# Editing a nanobody against a bacterial peptidyl-prolyl isomerase

An aspartate in a surface loop was the most distinctive residue of this site, meeting the binder through both a salt bridge and a hydrogen bond. It belonged to a bacterial peptidyl-prolyl cis-trans isomerase, the target of a 112-residue nanobody. All structures and binding outcomes described here were computed, and none came from an experiment.

Target sequence: MLTSFAGAQTTEPSAPPASEAAPPATAPATTDTATAEPVPEVHGPKVMLKTNMGNIVLQLNADKAPKTSANFVKYVKEGFYNGTIFHRVVSDFMIQGGGYDKQLHGKPTHPPIRSEASNGLQNETYSVAMAREDNQPNSATSQFFINVADNYPLDYPNGDGWGYCVFGKVVEGMDVVERIKKVKTEISGQFEAAPIKPVFIVSAAIIK

Starting nanobody: EVQLVESGGGLVQAGGSLRLSCVASGIGSRLGKMAWYRQPPGNERDWVATIGDSGTNYADSVKGRFTVSRDNAKNTLYLQMNSLEPEDTATYYCWDFFRGIWGQGTLVTVSS

This is the structural model for those sequences.
Amino acid sequence: MLTSFAGAQTTEPSAPPASEAAPPATAPATTDTATAEPVPEVHGPKVMLKTNMGNIVLQLNADKAPKTSANFVKYVKEGFYNGTIFHRVVSDFMIQGGGYDKQLHGKPTHPPIRSEASNGLQNETYSVAMAREDNQPNSATSQFFINVADNYPLDYPNGDGWGYCVFGKVVEGMDVVERIKKVKTEISGQFEAAPIKPVFIVSAAIIK
Amino acid sequence: EVQLVESGGGLVQAGGSLRLSCVASGIGSRLGKMAWYRQPPGNERDWVATIGDSGTNYADSVKGRFTVSRDNAKNTLYLQMNSLEPEDTATYYCWDFFRGIWGQGTLVTVSS
Repeated sequence: MLTSFAGAQTTEPSAPPASEAAPPATAPATTDTATAEPVPEVHGPKVMLKTNMGNIVLQLNADKAPKTSANFVKYVKEGFYNGTIFHRVVSDFMIQGGGYDKQLHGKPTHPPIRSEASNGLQNETYSVAMAREDNQPNSATSQFFINVADNYPLDYPNGDGWGYCVFGKVVEGMDVVERIKKVKTEISGQFEAAPIKPVFIVSAAIIK
Repeated sequence: EVQLVESGGGLVQAGGSLRLSCVASGIGSRLGKMAWYRQPPGNERDWVATIGDSGTNYADSVKGRFTVSRDNAKNTLYLQMNSLEPEDTATYYCWDFFRGIWGQGTLVTVSS
């Protein structure tokens, strides 16, 4: 029937798995240069998410996650995210959205994309990653989450051996993300941690 | 409010077996996707095994020796560890994917 397990969430993957581990052994070791080195330039579009709680700007990483970034941009340009909610908010973990409207109806998506989770980007605080179906690494479509903790159990290959693909980070509006993560939530039908008062994207747009 | 507490660690000789438990308290629903991790002394925390509604997955180093299971009636995650080797010495942690929380850890020492 639906892509989620029988339980509190209907059509959504349960939760993004968390991963607590060092960077994957197979990744080139850019993590070894945490001291003294200039931070490399991140290339890719910026996306403004105007929410009913304030604005969030995402910097996408088109170098490390080119197909994932392009997929996200396609949904943005189509107006797909307008009116969608953050349907799952867990205050010490992540905020997830991009799949449901304010009436909790799932929106039809484009075909899924192949995972770029092995790209070496980590699920650290304020990174943006794709949600997907449990144990189906190539099932991501429109849903994304913003990490509000260092969730390295989500990093490839940790957790379920696949990880969750980071494709960007919050560069403006971290204070907005912090307010969203603190909203009161409830079990709402099949949604385990849905904000009692909807938090939604008014509009999403590419910006320069 | 939700807490994970591991138990069942201890000292065991190589070739022996242990069963670890991770009890979840304060959850308002059921266990969902859960995992075991381990941190060898002086090292980073490594993935061991995951269980979810779609099945189980294991790290190559433990495949065939370790079995993860869960009992939702008791809100408990288990790790059955057989044919233990000194390299399995570590603090073992459980992780709850739905809530993004860790347990406190239980130490396993495998002596040669």

Numbering runs sequentially along each chain and follows no antibody scheme. The aspartate was Asp134, and the nanobody reached it from CDR1 and CDR2, two of its three binding loops. The binder's Trp47 and Thr50 hydrogen-bonded to the backbone of target Gly159, while its Tyr37, Trp95 and Trp102 gathered around target Pro153. Each variant was made from the best design so far, the incumbent, and compared with it.

## Gly100 to Ala

The binder's Gly100, in CDR3, grazed target Asp92 and Phe93. Predicted affinity following the edit to alanine turned out far lower. The variant could not be placed reliably on the target, so I can only infer that the loop needed glycine's small size or backbone freedom.

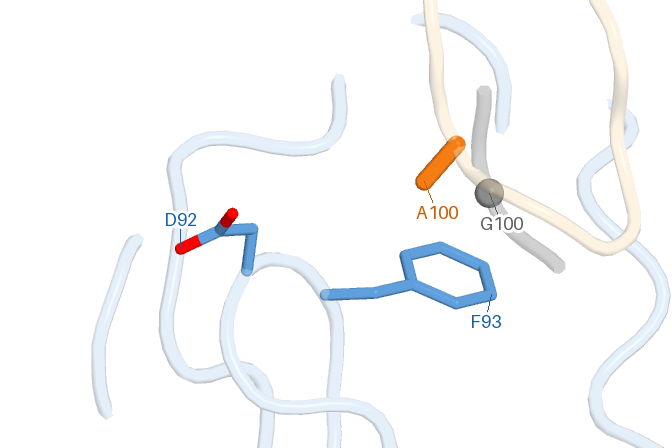
Gly100 to Ala, with the old side chain in gray, the new one in orange, and target Asp92 and Phe93 in blue. The close-ups each come from a single predicted structure, whose polar contacts are dashed; the text counts only contacts that most of the models share.

## Trp95 to Ile

Trp95, in the binder's CDR3, lay against target Phe93 and Pro153. With isoleucine there, modelled engagement of the target waned sharply, and no dependable complex emerged. Isoleucine is hydrophobic too, but it probably could not replace a broad indole face against those rings.

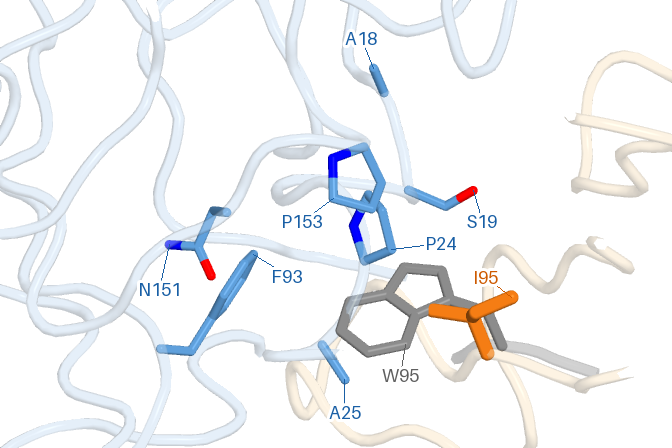
Trp95 to Ile, with target residues including Phe93, Asn151 and Pro153.

## Lys33 to Asn

The binder's Lys33, in CDR1, formed salt bridges with target Asp134 and Asp160, although the target's positive Arg132 lay close by. Of the incumbent and the asparagine variant, the better predicted binder was the incumbent, by a wide margin. The variant's placement was uncertain. A short, neutral amide presumably offered neither the reach nor the charge to pair with the aspartates.

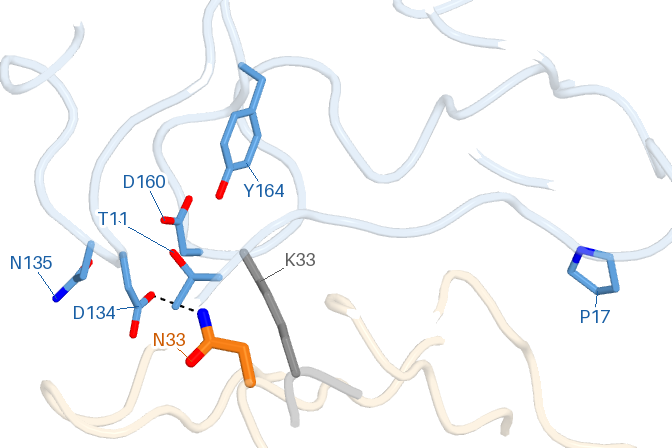
Lys33 to Asn, with target residues including Asp134, Asp160 and Tyr164.

## Ser54 to Gly

Ser54, in the binder's CDR2, hydrogen-bonded to target Asp134. Carrying glycine instead, the nanobody was predicted to outperform the incumbent. The binder shifted, the backbone of Gly54 bonded to target Asp134 and Asn135, and the binder's Lys33 gained a hydrogen bond to target Tyr164. Glycine may have let the turn adopt a shape that presented its backbone to the target loop. This variant became the incumbent.

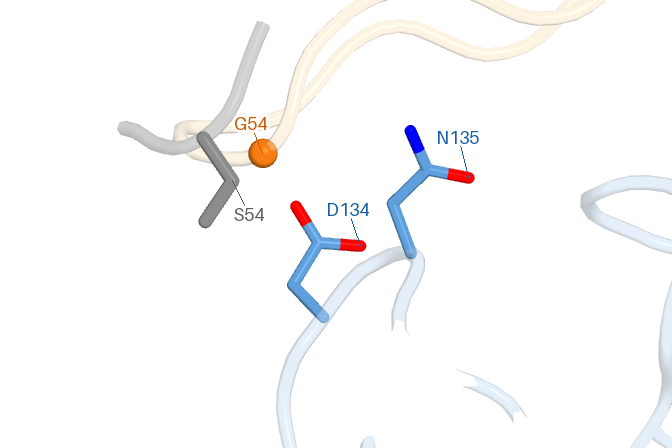
Ser54 to Gly, beside target Asp134 and Asn135.

## Gly54 to Leu

The binder's new Gly54, with its backbone bonds to target Asp134 and Asn135, was then changed to leucine. The calculation gave severely impaired binding. Leucine rested against Asn135 without making those bonds, and as the binder moved, its Asn57 lost a hydrogen bond to the same target residue. With glycine ahead of both serine and leucine, this position seemed to favor backbone access over side-chain contact.

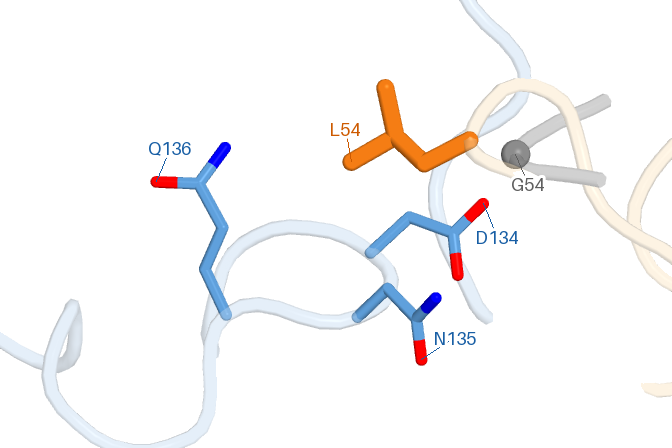
Gly54 to Leu, with target Asp134, Asn135 and Gln136.

## Arg99 to Ile

Arg99, in the binder's CDR3, made a salt bridge with target Glu192. Replacing it with isoleucine lowered the expected affinity. Isoleucine only brushed target Arg88, Val90 and Phe93, and in the shifted complex the binder's Asn57 gained a hydrogen bond to the backbone of target Asp160. Apparently neither change made up for the lost charge pair.

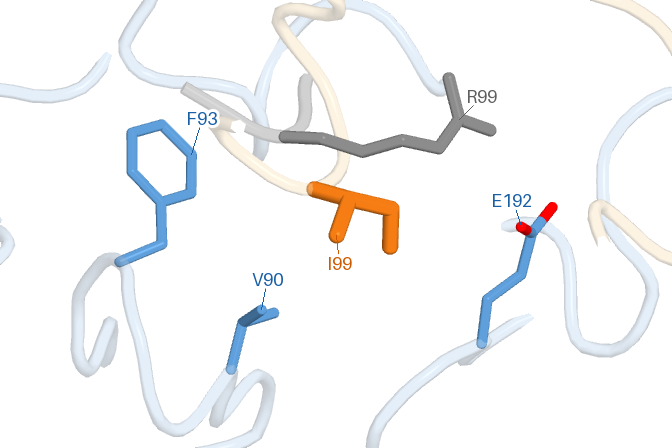
Arg99 to Ile, with target Val90, Phe93 and Glu192.

## Asp53 to Thr

The binder's Asp53, in CDR2, bonded through its backbone to target Asp134. Computed engagement by the threonine variant fell steeply. Yet threonine kept the backbone bond and added a side-chain hydrogen bond to Asp134, so the local contacts did not explain the result. The cost may have lain elsewhere, since the binder moved and its Asn57 lost the bond to target Asn135.

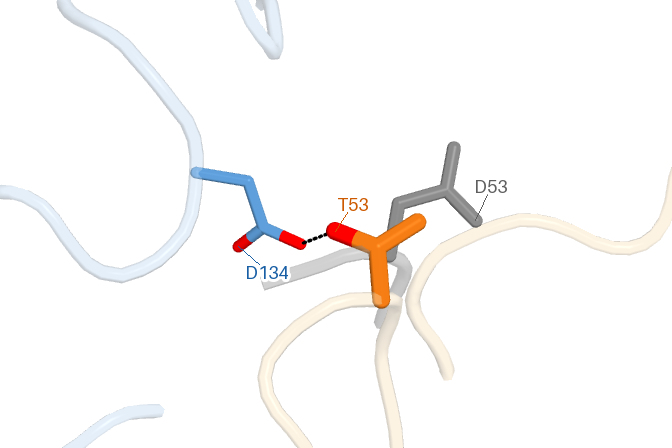
Asp53 to Thr, beside target Asp134.

## Gly55 to Ala

Gly55, further along the binder's CDR2, made only glancing contact with target Asp134 and Asn135. Between the alanine variant and the incumbent, the prediction favored the incumbent. Alanine found no lasting contact, and the interface rearranged. The backbone of binder Asp53 switched from target Asp134 to Asn135, and binder Gly54 also let go of Asp134.

Further away, binder Tyr37 lost a bond to the backbone of target Gly159 but gained packing against target Tyr152, and binder Phe97 met target Pro153. The added methyl probably reshaped the turn at the expense of its hold on Asp134.

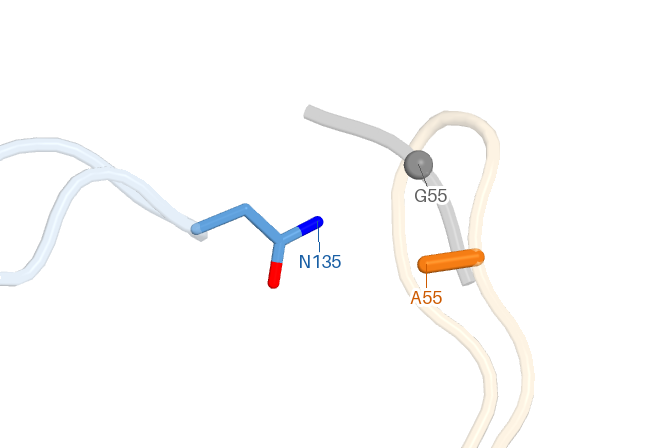
Gly55 to Ala, with target Asn135.

## Thr50 to Asn

The binder's Thr50, in CDR2, hydrogen-bonded to the backbone of target Gly159 and leaned on target Asp160. The nanobody carrying asparagine underperformed the incumbent in modelled binding. It sat differently, keeping the Asp160 contact but losing the Gly159 bond. Although asparagine is also polar, its amide likely could not reproduce the position of the threonine hydroxyl.

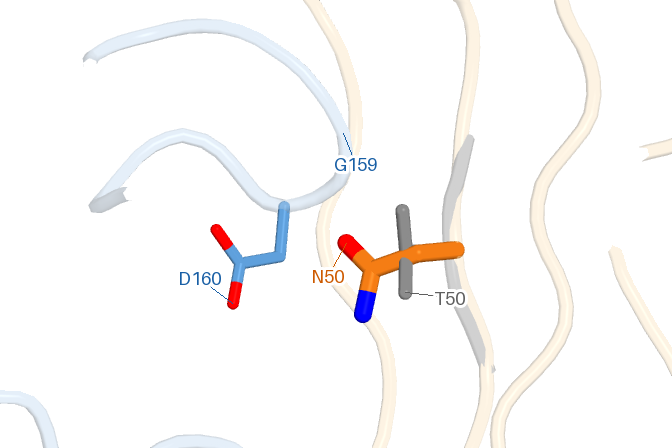
Thr50 to Asn, with target Gly159 and Asp160 and the earlier binder superimposed on the new pose.

## Asp53 to Leu

The binder's Asp53, whose backbone bonded to target Asp134, was this time replaced by leucine. Binding was computed to be greatly impaired. Leucine made no consistent contact, and the displaced binder lost the bonds from its Gly54 to target Asp134 and Asn135, and from its Asn57 to Asn135. Since a polar and a hydrophobic replacement both fared badly, I suspect that aspartate helped set the shape of CDR2.

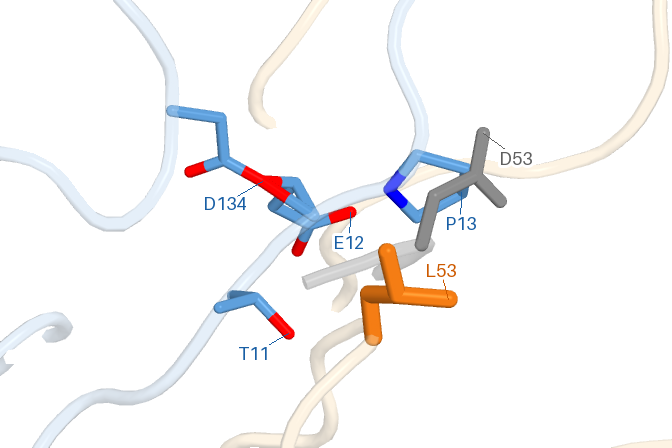
Asp53 to Leu, with target Thr11, Glu12, Pro13 and Asp134.

## Gly52 to Lys

Gly52, in the binder's CDR2, lay just within reach of target Asp134. Putting lysine there reduced predicted affinity. The new side chain settled against target Asn135 and the complex shifted. Binder Lys33 lost its packing against target Asp134 and its bond to target Tyr164, while binder Asp53 lost its backbone bond to Asp134. A positive charge might seem suited to this acidic patch, but the added bulk probably disturbed the existing fit.

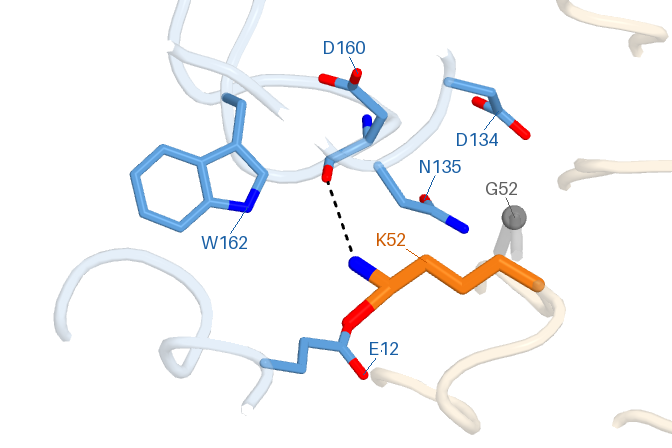
Gly52 to Lys, with target residues including Asp134, Asn135 and Asp160.

## Trp95 to Tyr

Tyrosine next replaced the binder's Trp95, the partner of target Phe93 and Pro153. Predicted affinity after this edit proved much lower, and no trustworthy arrangement of the complex was found. Taken with the isoleucine variant, this suggested that neither hydrophobicity nor an aromatic ring sufficed without the size and shape of tryptophan.

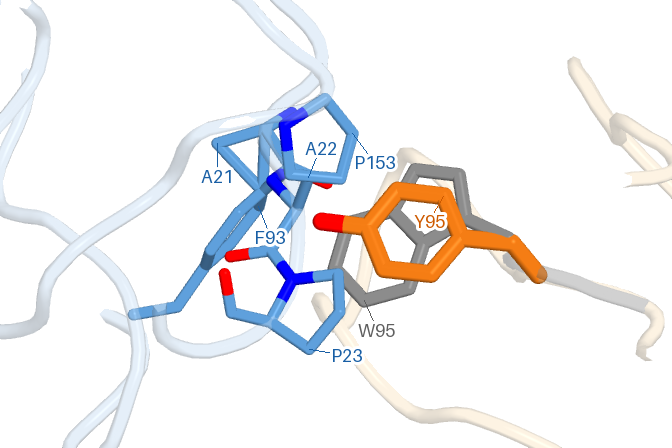
Trp95 to Tyr, superimposed on the earlier design's pose, with target residues including Phe93 and Pro153.

## Ala35 to Pro

The binder's Ala35, at the end of CDR1, lightly touched target Gly159. Modelled engagement by the proline variant dropped heavily, leaving no well-defined complex to inspect. Proline restricts the backbone and lacks an amide hydrogen, so it may have distorted the strand supporting this face of the nanobody.

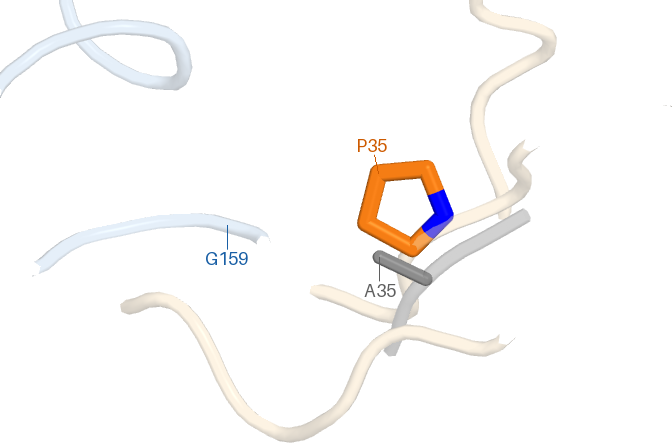
Ala35 to Pro, with target Gly159.

## Trp95 to Ile, with Gly54 present

The binder's Trp95, still against target Phe93 and Pro153, was again changed to isoleucine, now in the design carrying Gly54. Of the two designs, the incumbent was by far the better predicted binder. Once more the variant had no reliable placement, suggesting that the gain in CDR2 could not compensate for losing the indole.

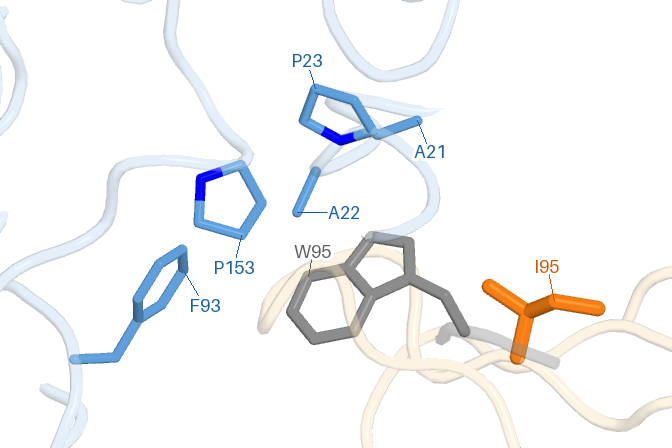
Trp95 to Ile, with target Ala21, Ala22, Pro23, Phe93 and Pro153.

## Lys33 to Tyr

In the incumbent, Lys33 paired with target Asp134 and Asp160 and hydrogen-bonded to target Tyr164. The nanobody carrying tyrosine here fell far short of the incumbent in computed binding. Its position on the target was unresolved, but a bulky, neutral ring was plausibly a poor match for the carboxylates.

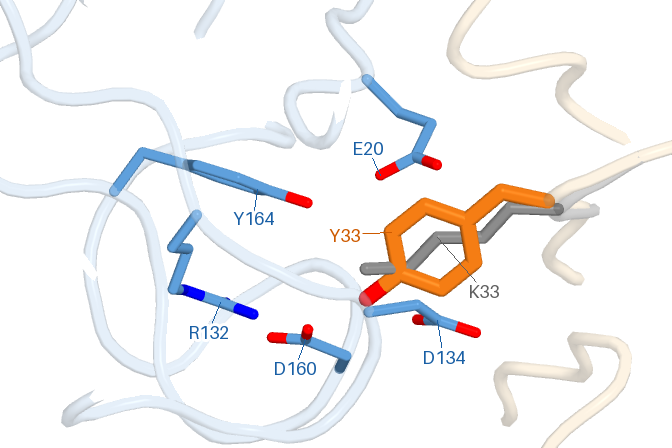
Lys33 to Tyr, superimposed on the earlier design's pose, with target residues including Arg132, Asp134, Asp160 and Tyr164.

## Lys33 to Gln

Glutamine was then tried in place of the binder's Lys33, between target Asp134 and Asp160 and near target Arg132. The prediction was for greatly weakened binding. Glutamine kept the packing against Asp134 and the bond to target Tyr164, but the salt bridges were gone. The binder shifted, and its Asn57 exchanged a bond to target Asn135 for one to the backbone of Asp160. All three neutral replacements thus pointed to lysine's charge being worth more than any relief from repulsion by Arg132.

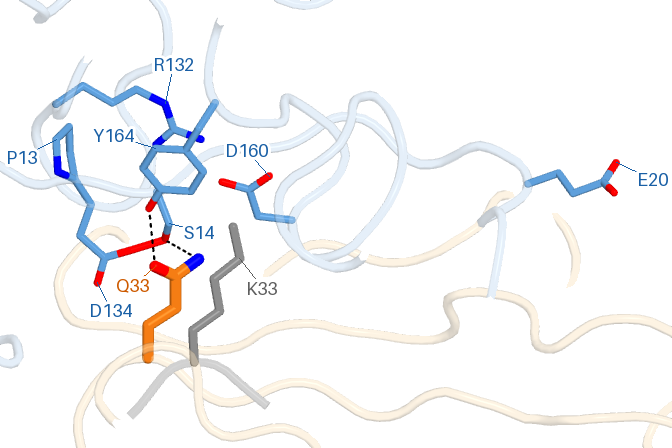
Lys33 to Gln, with target residues including Arg132, Asp134, Asp160 and Tyr164.

## Phe98 to Ser

The binder's Phe98, in CDR3, bonded through its backbone to target Arg88. Changing it to serine raised predicted affinity. The binder's position adjusted and the same bond remained, so the contacts offered no clear explanation. Perhaps a small polar residue suited a position where the ring had no steady partner in the incumbent. The edit was kept alongside Gly54.

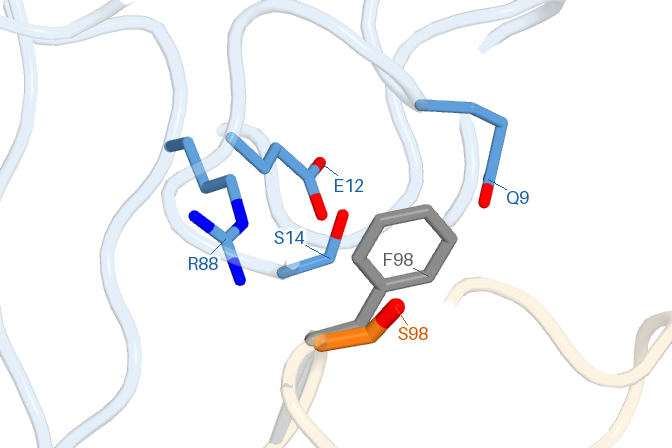
Phe98 to Ser, with target Gln9, Glu12, Ser14 and Arg88 and the earlier binder superimposed on the new pose.

## Gly100 to Pro

In the new incumbent, Gly100 of CDR3 just skimmed target Phe93. Expected affinity following the edit to proline came out far lower, and the variant found no convincing seat on the target. As with alanine, the likely trouble was a side chain where the loop needed room or flexibility.

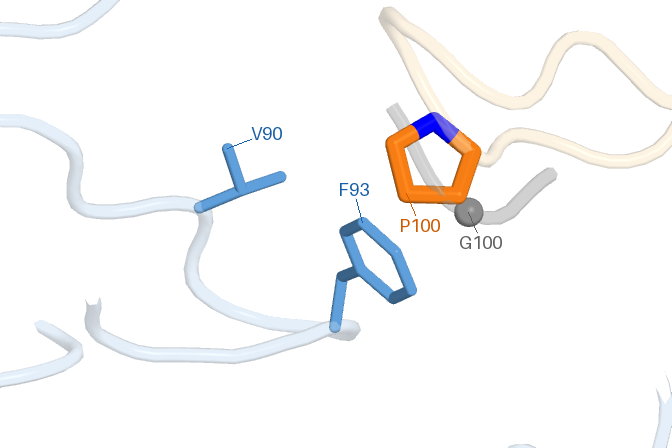
Gly100 to Pro, with target Val90 and Phe93.

## The resulting nanobody

The best design overall carried Ser54 to Gly and Phe98 to Ser. It was predicted to bind far better than the starting nanobody, and its interface was modelled with confidence.

Final sequence: EVQLVESGGGLVQAGGSLRLSCVASGIGSRLGKMAWYRQPPGNERDWVATIGDGGTNYADSVKGRFTVSRDNAKNTLYLQMNSLEPEDTATYYCWDFSRGIWGQGTLVTVSS

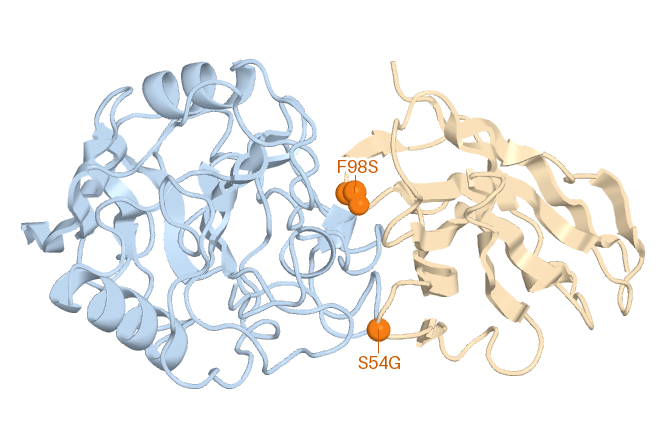
The whole final complex, with the target in pale blue, the binder in pale orange, and the side chains changed by Ser54 to Gly and Phe98 to Ser as orange spheres.

## What this target wants from a binder

The predictions favored complementary charge and a broad aromatic surface. On the binder, that meant Lys33 between target Asp134 and Asp160, Arg99 opposite target Glu192, and Trp95 against target Phe93 and Pro153. They also favored the hydroxyl of binder Thr50 at the backbone of target Gly159. The binder's Tyr37, Trp47, Phe97 and Trp102 packed along the target stretch from Tyr152 to Gly161, but they were never edited, so their importance went untested.

Against target Asp134 and Asn135, the preferred CDR2 worked largely through its backbone, with glycine at 52, 54 and 55 and aspartate at 53. Every variant seen to lose the bond from binder Asn57 to target Asn135 fared much worse, although no edit isolated that bond. In CDR3, serine was preferred to phenylalanine at 98, and glycine to alanine or proline at 100.

The predictions argued against neutral residues at binder positions 33 and 99, smaller side chains at 95, proline at 35, and added bulk in the CDR2 turn, even where it made a new contact.